Engineer: The target is an EsaC protein analog (Listeria type 3) from Bacilli, possibly one domain of it: MLTIGSVVYLKEGSKKIMILNRGPLVVVDGRTNKFDYSGCVYPVGLVASEVLYFNAENIDEVLFTGFYDEDEARFQDLYSNWAENNASRIKKGVVDRPLENNEI

The starting design is a 90-residue minibinder: NAAIEESAEIAKDMVRDMVNEYRERHPELGREGLERFARTAAARGASMVVIYILKGPDSPDLQLTEEEKIELALEVIREFEEVKEELLAQ

What does the site look like?

Analyst: The target offers a strand surface, including Asn21, Leu25 and Val27, and a helix carrying hydrophobic Phe75, Leu78, Tyr79 and Trp82 beside charged Arg74 and Asp77. The binder covers both with its first two helices. All structures and outcomes here are computed rather than measured, with each effect judged by comparing predicted interfaces.

Engineer: What does R44G do in the binder's second helix?

Analyst: It is predicted to impair binding severely. Binder Arg44 lies against target Phe75, though near the like-charged target Arg22. Glycine makes no lasting contact and may also destabilize the helix. The starting design remains the running best.

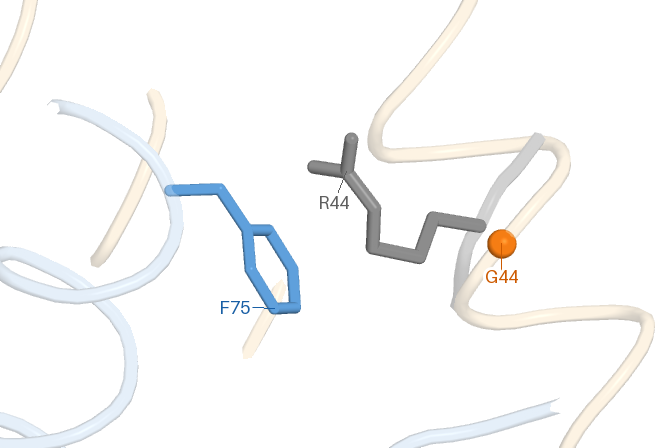
R44G is shown by target Phe75, with the old side chain gray, the new one orange and target residues blue. Dashes in these pictures mark polar contacts in a single prediction; the text counts only contacts that most of the models share.

Engineer: And K55F, further along that helix?

Analyst: Predicted affinity decreases, so lysine stays. Binder Lys55 only grazes the target from Ala48 to Val51, whereas phenylalanine rests against target Leu46 and Ala48. Binder Arg44 also gains a salt bridge to target Glu72, so the contacts don't explain the loss.

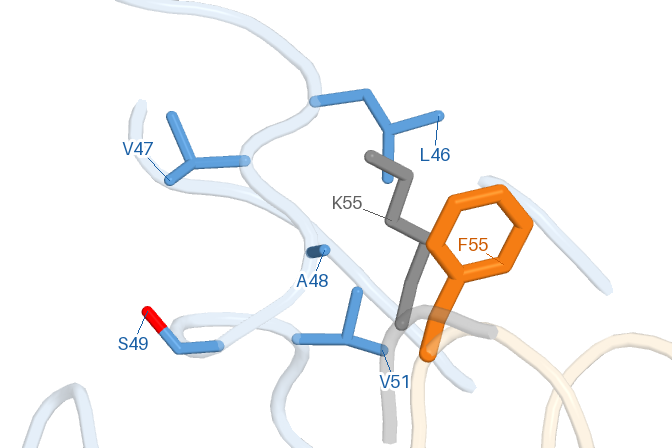
K55F appears with target Leu46, Ala48, Ser49 and Val51.

Engineer: What about H26Y, in the loop after the first helix?

Analyst: It is predicted to improve binding and joins the running best. Histidine has no stable partner, but tyrosine reaches target Arg74 and Leu78. Binder Leu29 also meets that arginine, while binder Tyr22 leaves it. The larger ring probably covers more of the target helix.

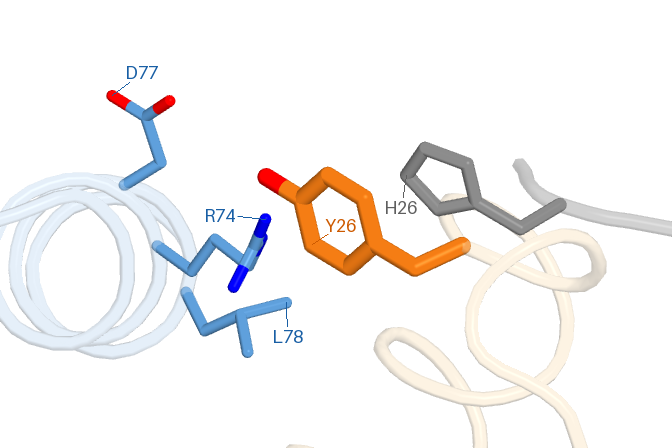
H26Y is drawn with target Arg74, Asp77 and Leu78.

Engineer: How does R25K fare in the first helix?

Analyst: The calculation has no real preference, and arginine stays. Either positive side chain forms a salt bridge with target Asp77. An added hydrogen bond from binder Tyr26 to that aspartate brings no evident benefit.

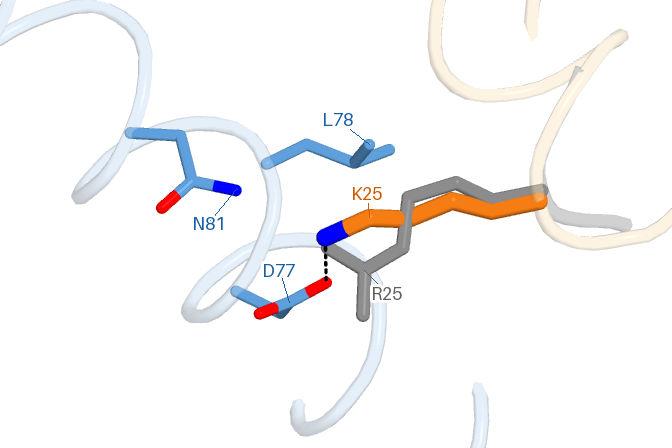
R25K appears beside target Asp77, Leu78 and Asn81.

Engineer: And I10T, earlier in that helix?

Analyst: That variant is inferior by the score and is dropped. Binder Ile10 spans target Leu25, Thr32 and Ile90, while threonine keeps only the leucine. A smaller, more polar side chain probably fills this patch poorly, and new contacts from binder Lys55 to target Val51 and Tyr53 don't compensate.

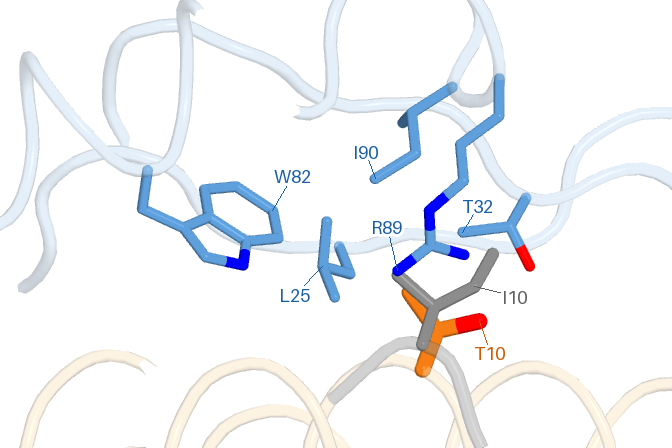
I10T is shown among target Leu25, Thr32, Trp82 and Ile90.

Engineer: What happens with E21A, also in the first helix?

Analyst: Predicted affinity increases, and the change is kept. Binder Glu21 touches target Leu78 and hydrogen-bonds to target Asn81; alanine just brushes the leucine, while binder Tyr26 gains a hydrogen bond to target Asp77. Alanine may help by stabilizing the helix or removing negative charge near that aspartate.

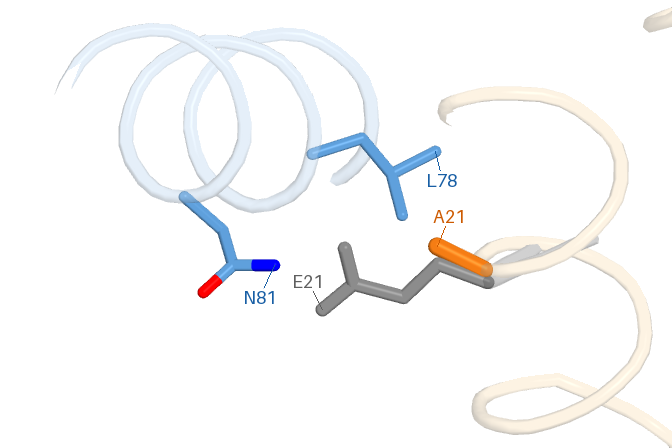
E21A is drawn with target Leu78 and Asn81.

Engineer: What does K55L do?

Analyst: Predicted binding is essentially unchanged, so lysine remains. Leucine trades several glancing contacts for firmer packing against target Ala48. Elsewhere, gains such as binder Met48 meeting target Leu25 come with binder Ala3 losing target Val27.

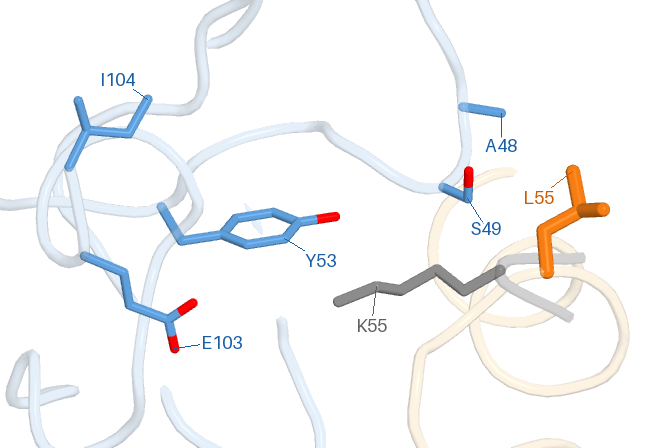
K55L appears with target Ala48, Ser49 and Tyr53.

Engineer: And R44Q?

Analyst: It is favored by the calculation and enters the running best. Here binder Arg44 contacts target Asn21 and Phe75, with hydrogen bonds to that asparagine and the target's Arg22 backbone. Glutamine keeps only the phenylalanine contact, while binder Ser7 gains target Leu25 and Thr32, and binder Ile10 gains target Trp82. Glutamine plausibly preserves the packing that glycine loses while removing a positive charge near target Arg22.

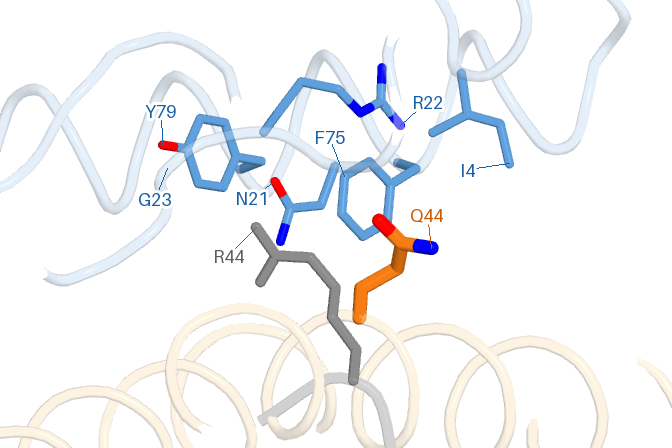
R44Q is shown with target Asn21, Arg22, Phe75 and Tyr79.

Engineer: How about M14I, in the middle of the first helix?

Analyst: It is predicted to weaken binding, so methionine stays. Binder Met14 reaches target Tyr79 and Trp82, but isoleucine reaches only the tryptophan. Binder Asp17 gains a hydrogen bond to that ring, while binder Ile10 loses contact with it and binder Glu6 loses its bond to target Thr32. Bridging both aromatics seems to need a long, flexible chain.

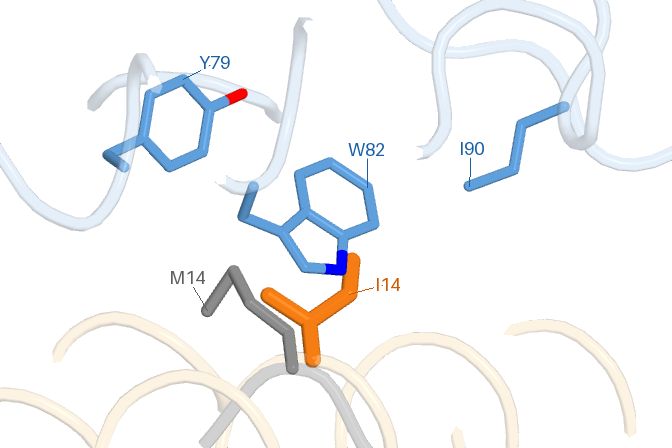
M14I appears beside target Tyr79, Trp82 and Ile90.

Engineer: What about K55W?

Analyst: It comes out level by the score and isn't kept. Binder Lys55 now lies against target Ala48 and Tyr53 and hydrogen-bonds to the target backbone at Ser49 and Val51. Tryptophan instead meets target Leu46 and Val51, with backbone-to-backbone bonds along that stretch. The two arrangements may be of similar value.

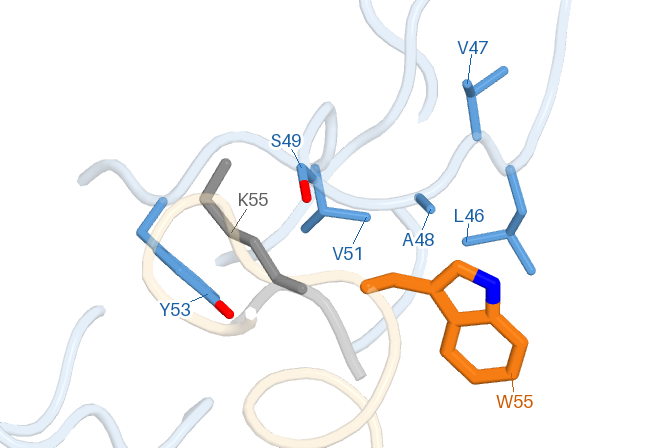
K55W is drawn with target Leu46, Ala48, Val51 and Tyr53.

Engineer: And A3G, near the binder's amino terminus?

Analyst: Predicted affinity holds steady, and alanine stays. Glycine loosens the contact with target Val27, while binder Glu6 gains a hydrogen bond to the target's Thr32 backbone. The methyl group apparently matters little.

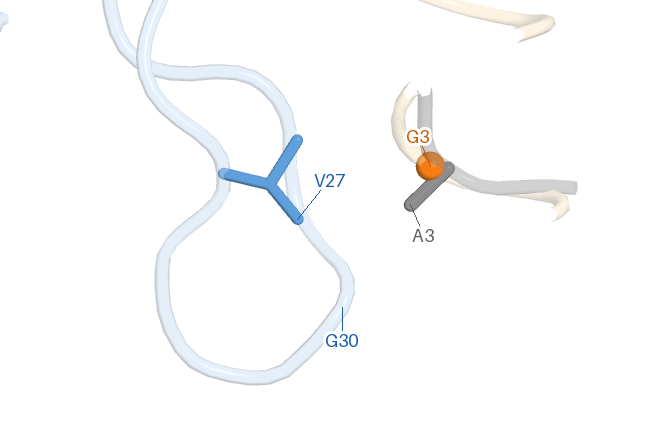
A3G is shown near target Val27 and Gly30.

Engineer: What does Y52F do in the second helix?

Analyst: It makes little difference to predicted binding, so tyrosine remains. Both rings sit against target Val26 and Val27, and the backbone bond to target Tyr53 persists. The hydroxyl's hydrogen bond to the target's Val27 backbone disappears, suggesting that it is dispensable.

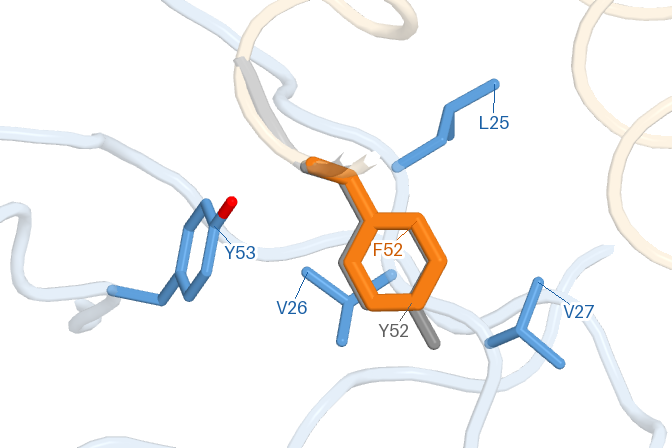
Y52F appears with target Val26, Val27 and Tyr53.

Engineer: And T65S, in a binder loop?

Analyst: The calculation is indifferent, and the change is left out. Neither threonine nor serine makes a lasting contact with the target.

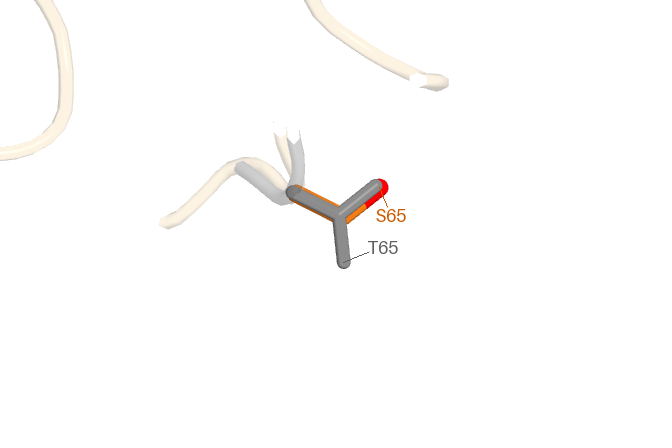
T65S is shown with no target residue close enough to draw.

Engineer: How does I51P fare in the second helix?

Analyst: It is disfavored by the calculation and discarded. Binder Ile51 nestles against target Leu20 and Val51, whereas proline merely skims target Tyr53. Binder Phe37 loses target Phe75, and binder Ser47 and Tyr52 lose backbone bonds to target Asn21 and Tyr53, respectively. Proline probably distorts the helix as well as removing packing.

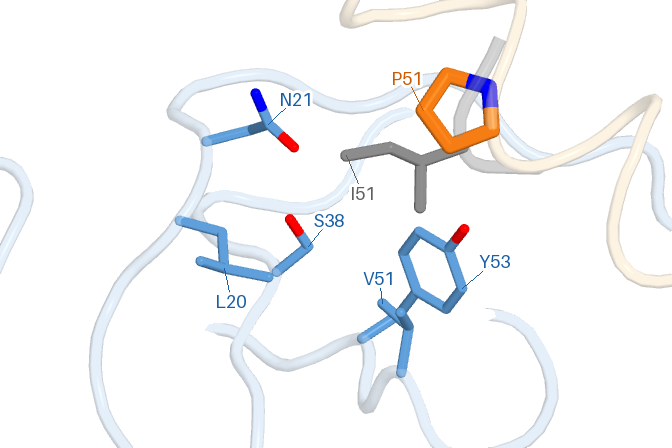
I51P is drawn with target Leu20, Asn21, Val51 and Tyr53.

Engineer: What about R25K on the present running best?

Analyst: Again predicted affinity hardly moves. Lysine preserves the salt bridge to target Asp77, and arginine is retained.

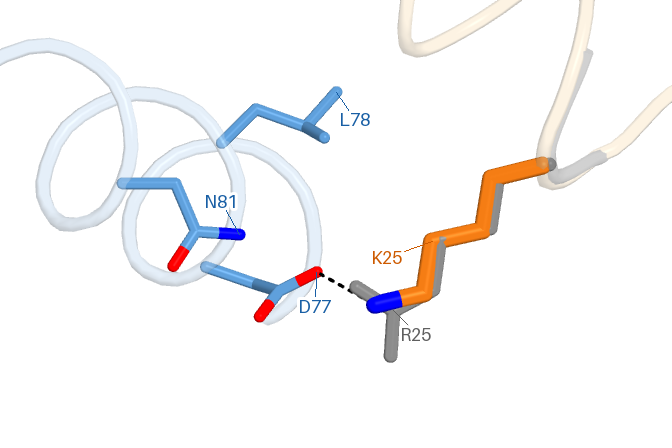
R25K is shown with target Asp77, Leu78 and Asn81.

Engineer: And R25V?

Analyst: That is also about equal by the score and isn't adopted. Valine gives up the salt bridge and only grazes target Asp77 and Leu78, so the charge pair probably contributes little.

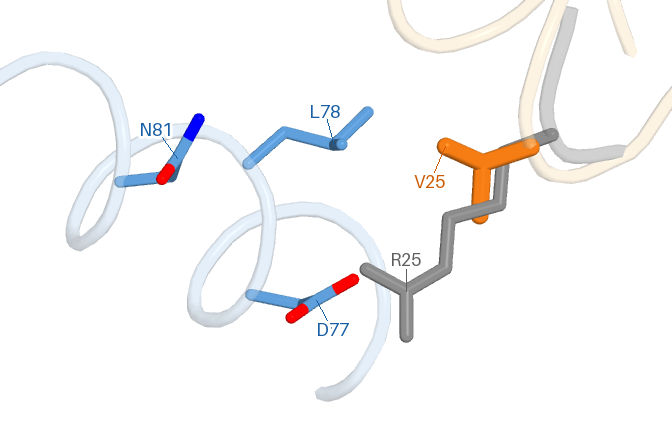
R25V appears beside target Asp77, Leu78 and Asn81.

Engineer: What happens with I4V, early in the first helix?

Analyst: Modelled binding is much the same, and isoleucine stays. Both side chains scarcely reach target Val27. Binder Asp61 gains a hydrogen bond to the target's Asp29 backbone without apparent benefit.

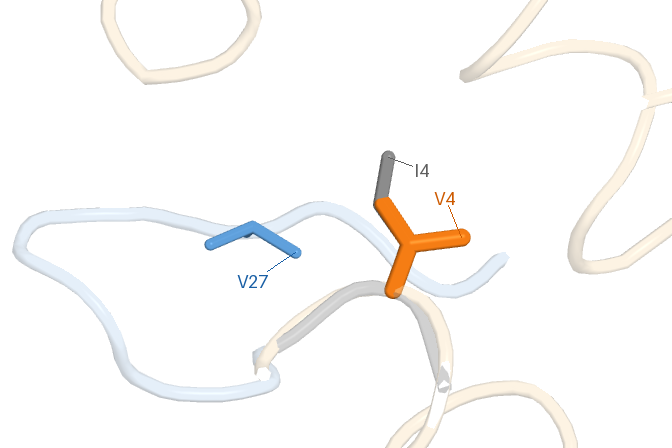
I4V is drawn near target Val27.

Engineer: How about I51V?

Analyst: It is predicted to impair binding, so isoleucine remains. The shorter side chain holds target Val51 but loses target Leu20. Binder Ser47 loses its backbone bond to target Asn21 and binder Lys55 loses target Ala48, though binder Asp61 bonds to target Asp29. Since proline also loses the leucine, reaching it seems important.

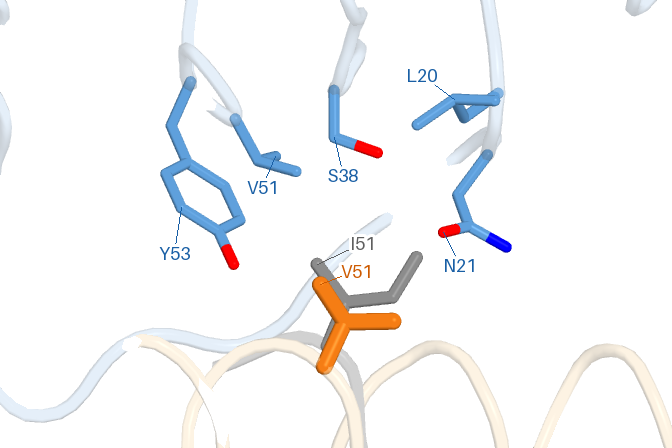
I51V is shown with target Leu20, Asn21, Val51 and Tyr53.

Engineer: And A2P, at the start of the first helix?

Analyst: The prediction is about the same, and alanine stays. Neither residue steadily engages the target. Binder Tyr52 loses its backbone bond to target Tyr53 at no evident cost.

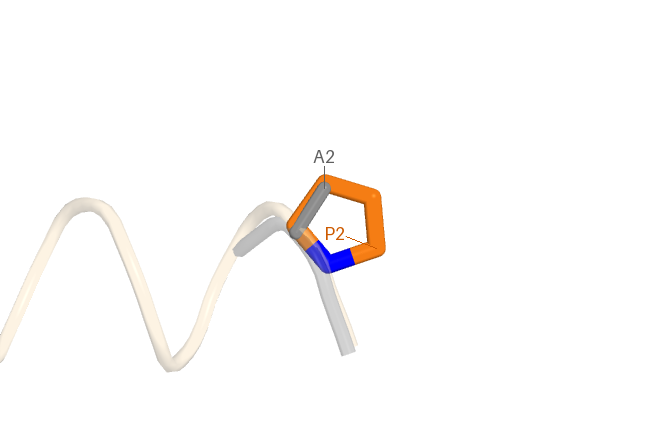
A2P appears with no target residue near enough to draw.

Engineer: Which design is best overall?

Analyst: The one carrying H26Y+E21A+R44Q, which is far superior to the start by the score and has a confidently predicted interface. Its sequence is: NAAIEESAEIAKDMVRDMVNAYRERYPELGREGLERFARTAAAQGASMVVIYILKGPDSPDLQLTEEEKIELALEVIREFEEVKEELLAQ

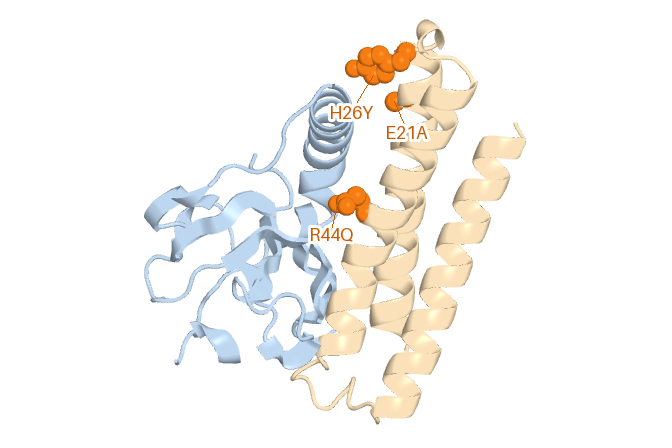
The final complex shows the target in pale blue and the binder in pale orange, with the side chains of H26Y+E21A+R44Q as orange spheres.

Engineer: What does this target want from a binder?

Analyst: The predictions favor hydrophobic side chains long enough to bridge target residues: binder Ile10 across target Leu25, Thr32 and Trp82, binder Met14 across target Tyr79 and Trp82, and binder Ile51 across target Leu20 and Val51. Binder Met18, Phe37 and Met48 add further packing, though no variant tests them. At binder position 52, either tyrosine or phenylalanine covers target Val26 and Val27.

Along the target helix, the calculation prefers binder Tyr26 against target Arg74, a small alanine at binder position 21, and neutral binder Gln44 against target Phe75. Binder position 25 and the amino-terminal residues tolerate the changes tried.

In the binder, the predictions argue against glycine at 44, threonine at 10, isoleucine at 14, and proline or valine at 51. Phenylalanine at 55 is also disfavored, although leucine and tryptophan are tolerated there. An extra hydrogen bond or salt bridge alone is a poor guide to predicted affinity at this site.